User: The target is a response regulator transcription factor from Actinomycetes, possibly just one domain: MGAGRRVIDPELAMSAWEIGDNPLTRREVEVLGLVAAGAETGQIATATNLSVGTVRNYLTTIVNKLGARNRIDALRTARENGWL

The starting nanobody is: DVQLVESGGGLVQAGGSLRLSCAASGFIPNVLIEYWGRQAPGKGREWVSGILGRNGRTAYASSVKGRFTISRDNAKNTLYLQMNNLKPEDTALYYCVKLAYYGDDDSPDRRVEEYWGQGTQVTVSS

Folding the sequences together gives this model.
């Protein structure tokens, strides 16, 4: 059981049938995972062999895909669902 | 339940070297990211270095680049951090983390799990 797992209380009935596909691609998980690790955008670009601009585009896409307000909110959302 | 175990920490004088190891107690499939972080007393966690599982590329925090080298030995399932030219500001609890990807890329139910070690203390005296 990884650190991203959480116990969520009294809306269990809704949670029980919200199980769905992971909306993040493998590359998006790699990028978001490095954000979770505390890597800066330049370090992410180096590790993934992408430009800084491309990394920023990935992060924008991830935030939008998850319906998050920002990358911190996206990180929380992904962890709560086991997508990260 | 797989655990990560760090070793190799200790007390060392400034300018010295240490090699940290991170061994997994069991098999972890499809590791996406392996990395070292550190936490100095009274401070938050800080990224140190990582390896991306897909391509083996490495990245380093600017504060350690040129002094630290991350590597892995696939046969031993062990992650290493070689730390050279250590400075008092490198004093911290060093921990390893692995992010594992469950399911194939084509799988609709794929997910990620994080594995954490408890850490190994590195203390650099002036």
């Amino acid at each position: 059981m990884g650190a991203g797992r959480r116990v969520i209380d009294p809306e269990l009935a809704m949670s029980a049938w919200e199980i769905g596909d992971n909306p993040l691609t493998r590359r998006e998980v790699e990028v978001l995972g490095l954000v979770a690790a505390g890597a800066e955008t330049g370090q992410i670009a180096t590790a993934t062999n992408l430009s800084v601009g491309t990394v920023r585009n990935y992060l924008t896409t991830i935030v939008n895909k998850l319906g998050a307000r920002n990358r911190i909110d996206a990180l929380r959302t992904a962890r709560e669902n086991g997508w990260l | 339940d797989v655990q990560l175990v760090e070793s190799g920490g200790g007390l060392v004088q400034a300018g010295g070297s240490l090699r940290l190891s991170c061994a997994a107690s069991g098999f972890i499939p499809n590791v996406l990211i392996e990395y070292w972080g550190r936490q100095a007393p009274g401070k938050g966690r800080e990224w140190v270095s990582g390896i991306l599982g897909r391509n083996g590329r490495t990245a380093y925090a600017s504060s350690v680049k040129g002094r630290f080298t991350i590597s892995r030995d696939n046969a031993k399932n062990t992650l290493y951090l070689q730390m050279n030219n250590l400075k008092p500001e490198d004093t911290a609890l060093y921990y390893c983390v692995k992010l594992a990807y469950y399911g194939d890329d084509d799988s609709p139910d794929r997910r990620v799990e994080e594995y954490w070690g408890q850490g190994t203390q590195v203390t650099v005296s002036s």

How does it sit?

Reply: All structures and binding effects here are computed, with nothing measured. Numbering runs sequentially along each chain, and replacements are always in the binder. CDR1 and framework Trp47 cover a helical target surface that includes Val29, Leu34 and Ala37. CDR2 meets target Glu30 and residues 46 to 49, while CDR3 reaches target Arg26, Arg79 and the C-terminus. This design is our first baseline.

User: What are p.Arg54Tyr and p.Tyr101Asn together likely to do to binding?

Reply: Likely diminish it. CDR2's Arg54 forms a salt bridge with target Glu30, though it lies beside the like-charged target Arg27. CDR3's Tyr101 grazes target Arg26 and Val29. The variant cannot be placed reliably, and neither replacement can be singled out.

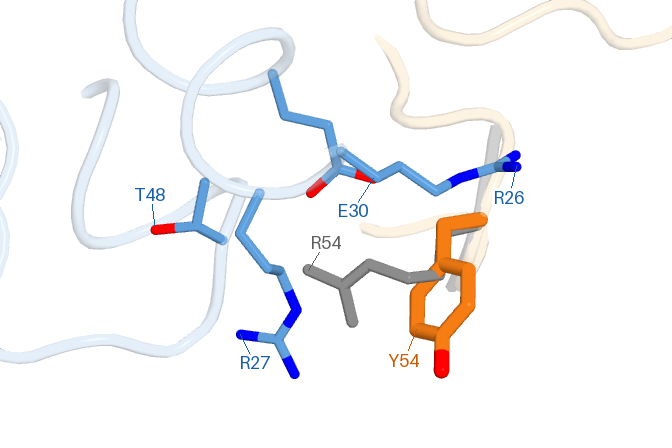
Overlaid on the baseline pose, p.Arg54Tyr appears near target Arg27 and Glu30, with the old side chain gray, the new orange and target residues blue. These views use one predicted model apiece and draw its polar contacts as dashes; the text follows the consensus of the predictions, so the two can differ.

User: What verdict would you give p.Asp105Glu with p.Val112Phe?

Reply: Unfavourable; predicted binding goes down. In CDR3, Asp105 pairs with target Arg26, and Val112 nestles against target Val29, Trp83 and Leu84. The new arrangement is uncertain, but either a longer acid or a bulky ring could spoil that fit.

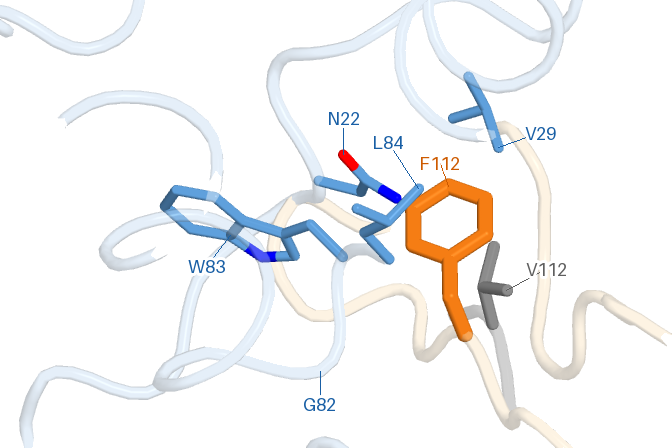
The overlay shows p.Val112Phe with target Val29, Trp83 and Leu84.

User: Would p.Arg54Asn plus p.Arg57Thr be considered affinity-maturing?

Reply: No, they are predicted to erode affinity. CDR2's Arg57 hydrogen-bonds to the backbone of target Thr46 and rests against target Ala47 and Asn49. Threonine may lack that reach, but Arg54 changes too, and no dependable pose emerges.

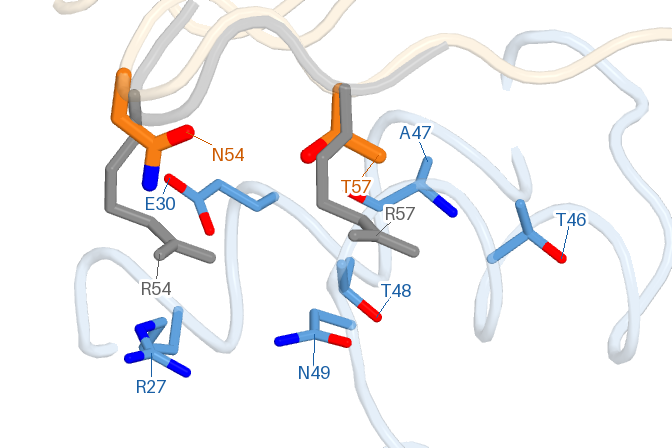
Overlaid p.Arg54Asn and p.Arg57Thr appear with target Glu30, Thr46 and Ala47.

User: What happens to binding in the variant with p.Arg57His and p.Val112Trp?

Reply: It likely goes down. Its placement is unresolved. Histidine may miss the target Thr46 backbone, or tryptophan may crowd target Trp83 and Leu84.

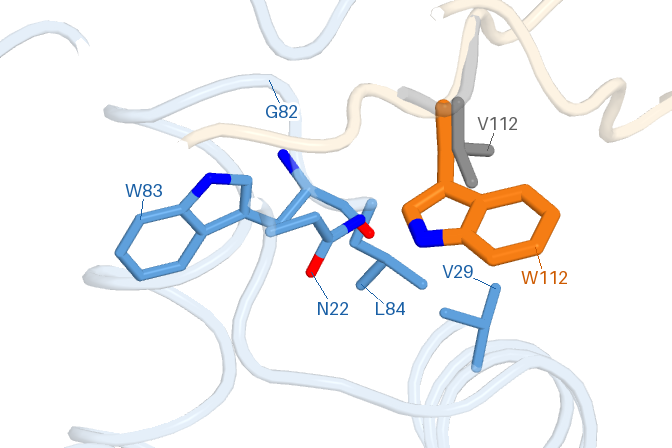
Here p.Val112Trp is overlaid beside target Val29, Trp83 and Leu84.

User: By your best estimate, does p.Tyr101Leu with p.Glu114Asp strengthen, weaken or preserve binding?

Reply: Weakens, by this estimate. CDR3's Glu114 forms a salt bridge with target Arg79. Aspartate keeps the charge with less reach, while leucine removes the ring near target Arg26 and Val29. Without a trustworthy pose, the cause stays open.

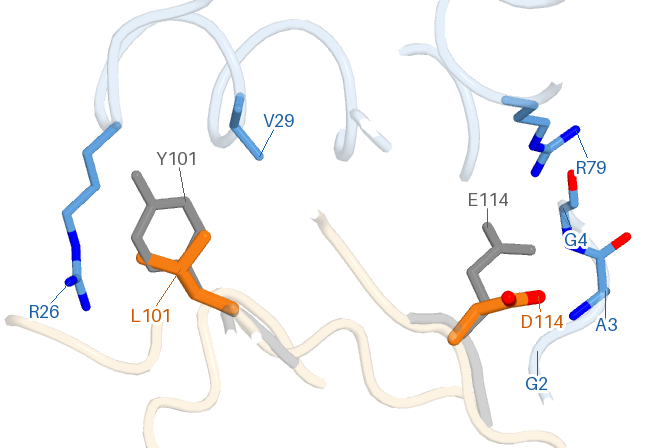
Overlaid p.Tyr101Leu and p.Glu114Asp appear with target Arg26, Val29 and Arg79.

User: What's p.Asn55Met likely to do to binding?

Reply: Likely diminish it. CDR2's Asn55 hydrogen-bonds to the backbone of target Ala47. Methionine has no side-chain donor, a plausible reason, although its contacts cannot be established.

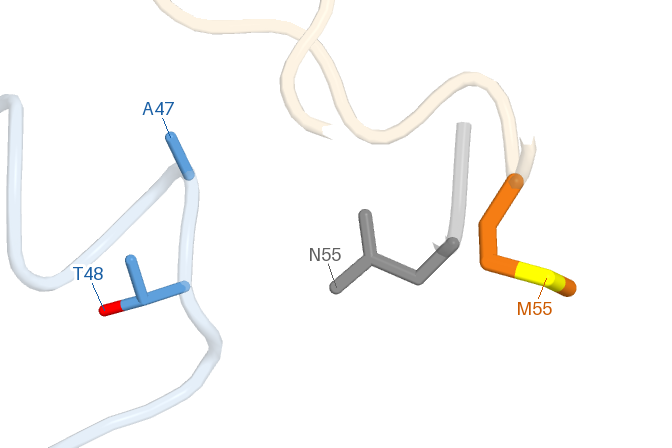
The overlay places p.Asn55Met beside target Ala47 and Thr48.

User: What's your verdict on p.Tyr35Ile?

Reply: Unfavourable; computed binding falls. CDR1's Tyr35 lies against target Ala37. The variant's position is unclear, but shorter, branched isoleucine may cover that small residue less well than a ring.

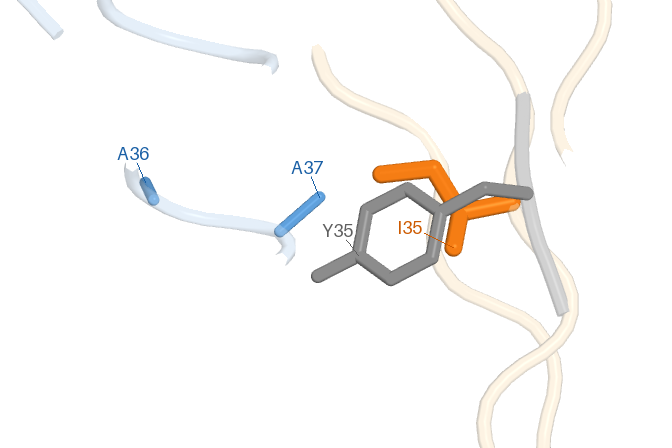
Overlaid p.Tyr35Ile appears with target Ala36 and Ala37.

User: Would p.Arg54Pro mature affinity?

Reply: No, modelled affinity erodes. Proline's side chain cannot hydrogen-bond to target Glu30, Arg54's partner, and it may distort CDR2. There is no reliable pose to check this against.

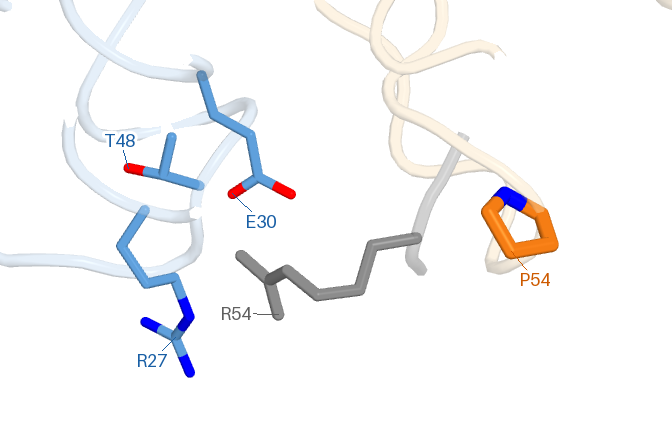
Here p.Arg54Pro is overlaid near target Arg27 and Glu30.

User: What happens to binding with p.Tyr35Met and p.Leu99Glu?

Reply: It likely drops. The ring against target Ala37 goes, and CDR3's Leu99, which brushes target Gly33 and Leu84, becomes charged in nonpolar surroundings. Either could explain this poorly defined complex.

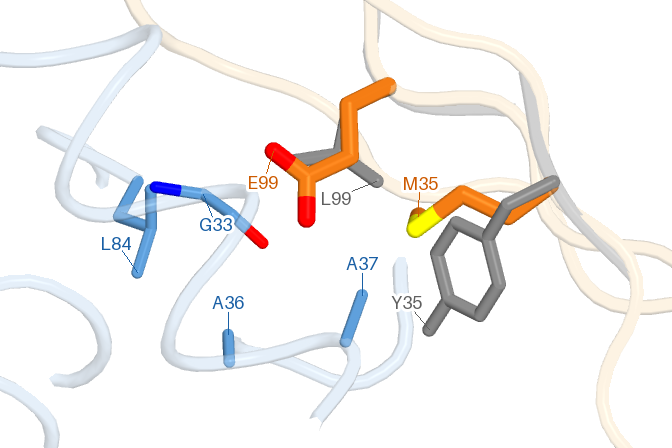
Overlaid p.Tyr35Met and p.Leu99Glu appear with target Gly33, Ala37 and Leu84.

User: Does p.Arg111His strengthen, weaken or preserve binding?

Reply: Weakens, by this estimate. CDR3's Arg111 only skims target Gly82, and histidine yields no clear placement, so the contacts offer little explanation.

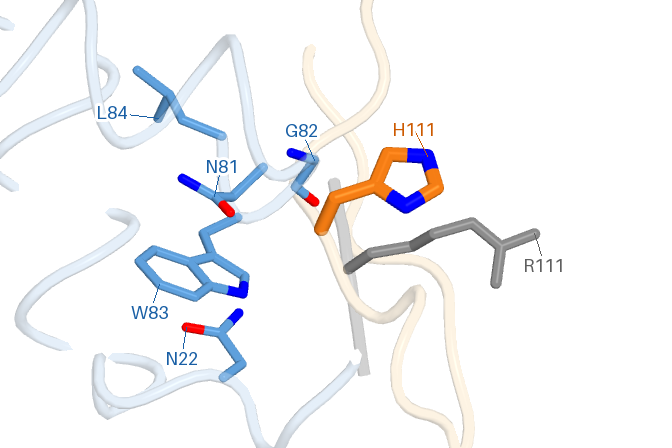
The overlay shows p.Arg111His with target Asn81 and Gly82.

User: What are p.Gly53Leu and p.Val112Thr likely to do to binding?

Reply: Likely enhance it. Thr112 retains valine's contacts with target Val29 and Leu84, gives up Trp83, and adds a hydrogen bond to the Leu84 backbone. A valine-sized residue with a hydroxyl seems to suit this spot. Binder Leu32 also gains contact with target Glu30, and Tyr101 settles against target Val29. CDR2 position 53 has no consistent contact before or after, yet could contribute indirectly. Both replacements enter the baseline.

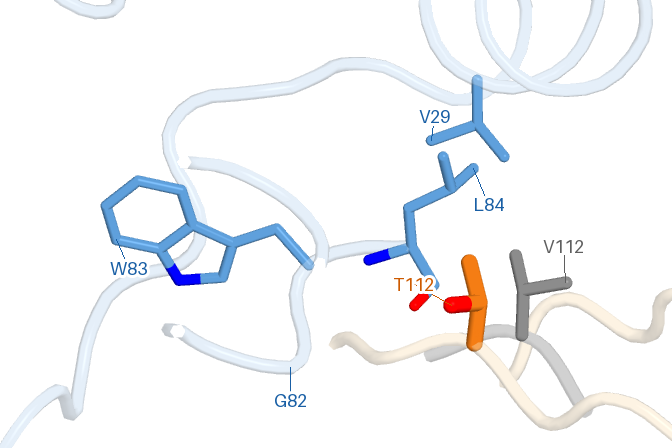
The close-up shows p.Val112Thr with target Val29, Trp83 and Leu84.

User: What verdict would you give p.Thr58Ser?

Reply: Very favourable; predicted binding rises greatly. Threonine and serine at this CDR2 position both make only glancing contact with target Thr46 and Ala47, so contacts don't explain the gain. Ser58 joins the baseline.

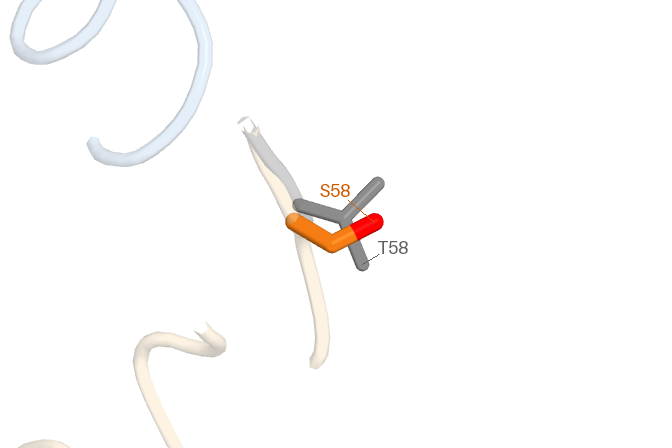
Here p.Thr58Ser appears with no target residue close enough to draw.

User: Would p.Tyr101Val count as affinity-maturing?

Reply: No, predicted affinity erodes severely. Tyr101 now sits firmly against target Arg26 and Val29. Valine is probably too small to span both, and the complex has no settled arrangement.

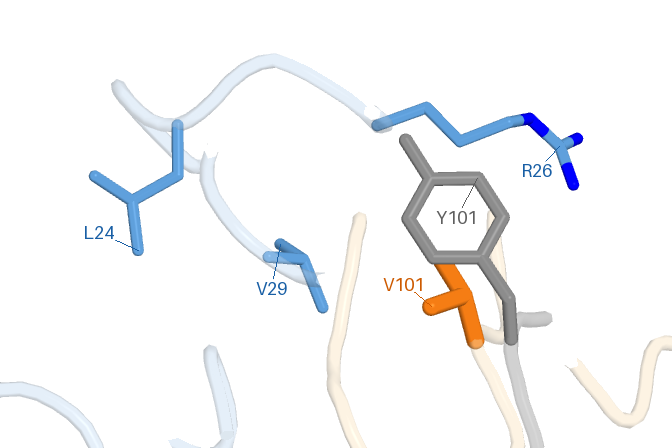
Overlaid p.Tyr101Val appears with target Leu24, Arg26 and Val29.

User: What happens to binding in the p.Arg54Leu variant?

Reply: It likely goes down. Leucine removes the like charge beside target Arg27 but loses the Glu30 salt bridge, merely grazing target Arg26 and Glu30. Binder Leu52 gains contact with target Ala47, but leaving the acid without this polar partner seems to matter more.

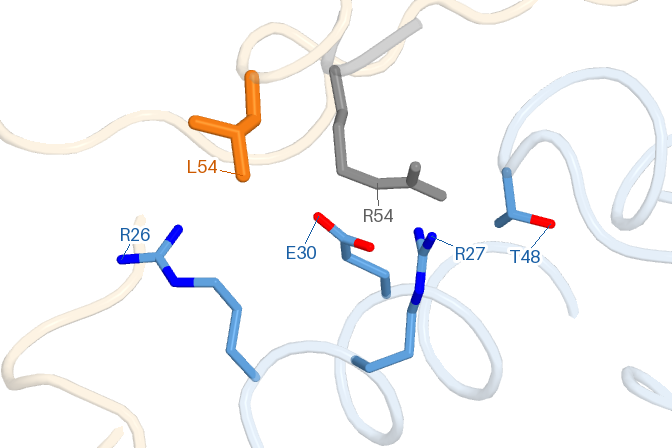
The close-up shows p.Arg54Leu with target Arg26, Arg27 and Glu30.

User: What's your best estimate for p.Tyr101Leu with p.Thr112Val?

Reply: Binding weakens greatly, by this estimate. The variant loses both the ring against target Arg26 and Val29 and the hydroxyl that bonds to the target Leu84 backbone. Its contacts are uncertain, and either loss could be responsible.

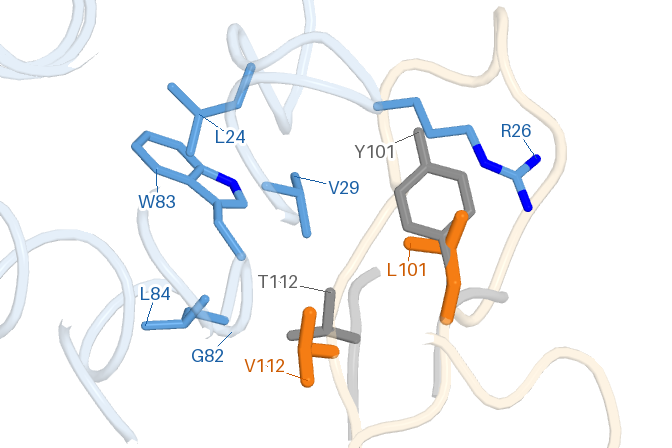
Here p.Tyr101Leu and p.Thr112Val appear with target Arg26, Val29 and Leu84.

User: What's p.Leu99His likely to do to binding?

Reply: Likely diminish it sharply. Leu99 lightly touches target Val29, Gly33 and Leu84. No credible pose emerges, but a rigid, polar ring may fit this nonpolar patch badly.

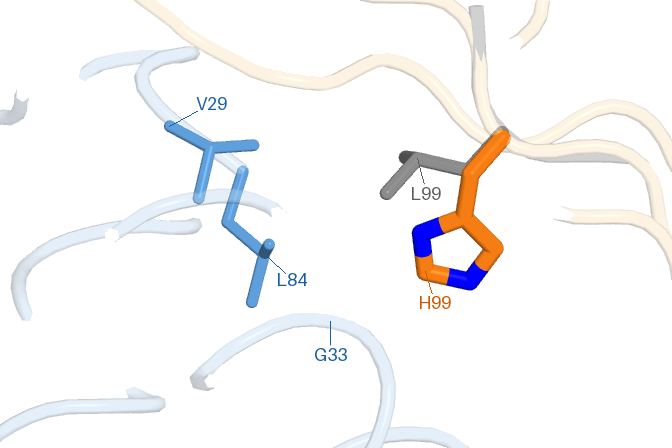
The overlay shows p.Leu99His with target Val29, Gly33 and Leu84.

User: What verdict would you give p.Glu113Tyr with p.Glu114Asp?

Reply: Favourable; modelled binding goes up. CDR3 position 113 has no lasting target contact either way, Asp114 drops the salt bridge to target Arg79, and binder Arg110 loses a hydrogen bond to the target Asn22 backbone. These contacts don't account for the gain, and neither replacement is isolated. Both join the baseline.

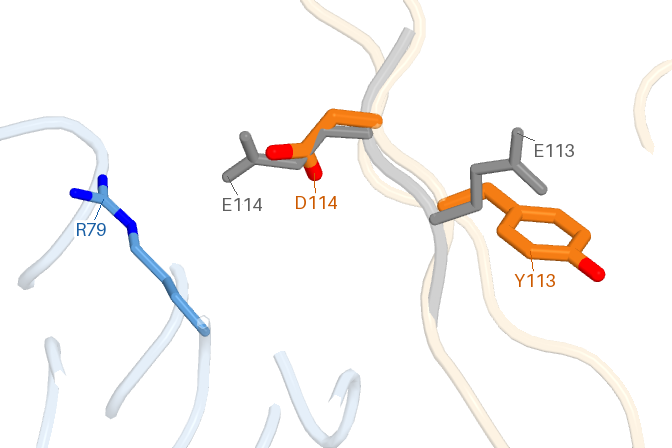
The close-up shows p.Glu113Tyr and p.Glu114Asp with target Arg79.

User: Would p.Arg54Ser be considered affinity-maturing?

Reply: Yes, it is predicted to mature affinity. Serine swaps the salt bridge to target Glu30 for a hydrogen bond and removes the positive charge beside target Arg27. It plausibly satisfies the acid without the repulsion. Polarity alone may not suffice, since asparagine and tyrosine fared worse, albeit with other replacements on an earlier baseline. Ser54 is kept.

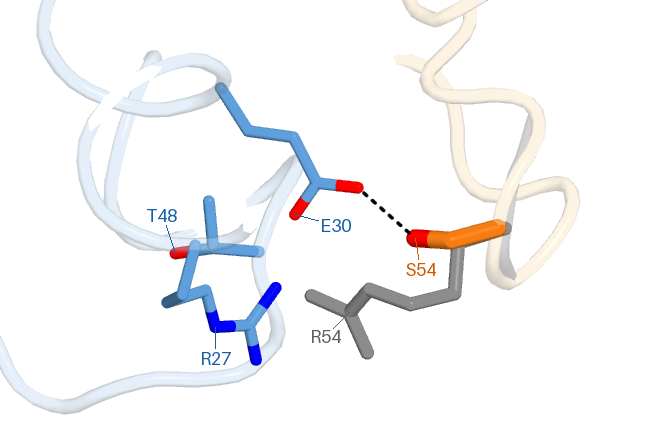
Here p.Arg54Ser appears with target Arg27, Glu30 and Thr48.

User: Which design comes out best?

Reply: The one combining p.Gly53Leu, p.Arg54Ser, p.Thr58Ser, p.Val112Thr, p.Glu113Tyr and p.Glu114Asp: DVQLVESGGGLVQAGGSLRLSCAASGFIPNVLIEYWGRQAPGKGREWVSGILLSNGRSAYASSVKGRFTISRDNAKNTLYLQMNNLKPEDTALYYCVKLAYYGDDDSPDRRTYDYWGQGTQVTVSS

It is predicted to bind far better than the start, with a confidently modelled interface. In this model, Asp114 does pair with target Arg79, and Arg111 hydrogen-bonds to the backbones of target Gly20 and Asn81.

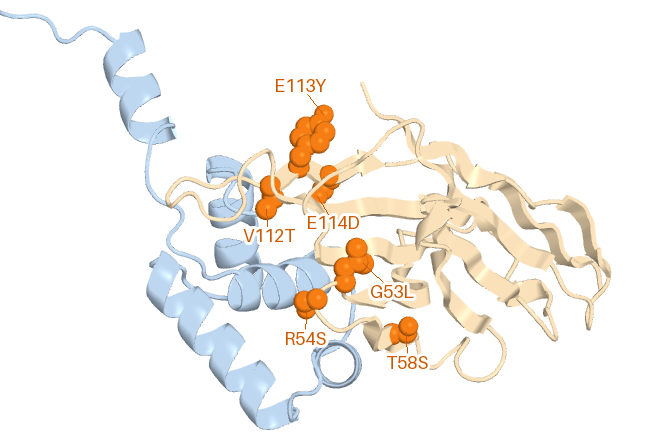
The final complex shows the target pale blue, the binder pale orange and the changed side chains as orange spheres.

User: So what does this target want from a binder?

Reply: The predictions favour hydrophobic cover for its helical face from binder Leu32, Ile33, Tyr35, Trp47 and Leu52, with Leu99 and Tyr101 retained nearby. Its exposed backbone suits hydrogen-bonding side chains: binder Asn55, Arg57, Arg110, Arg111 and compact Thr112. Acids at binder positions 105 and 114 meet target Arg26 and Arg79, and a small hydroxyl at 54 suits target Glu30. Binder Ser58 is strongly favoured, for unexplained reasons.

The predictions argue against losing the binder's rings at 35 and 101, polar residues at 99, methionine at 55, histidine at 111, and leucine or proline at 54. Large aromatics at 112 and shorter residues at 57 also look unpromising, though they appear only in paired replacements.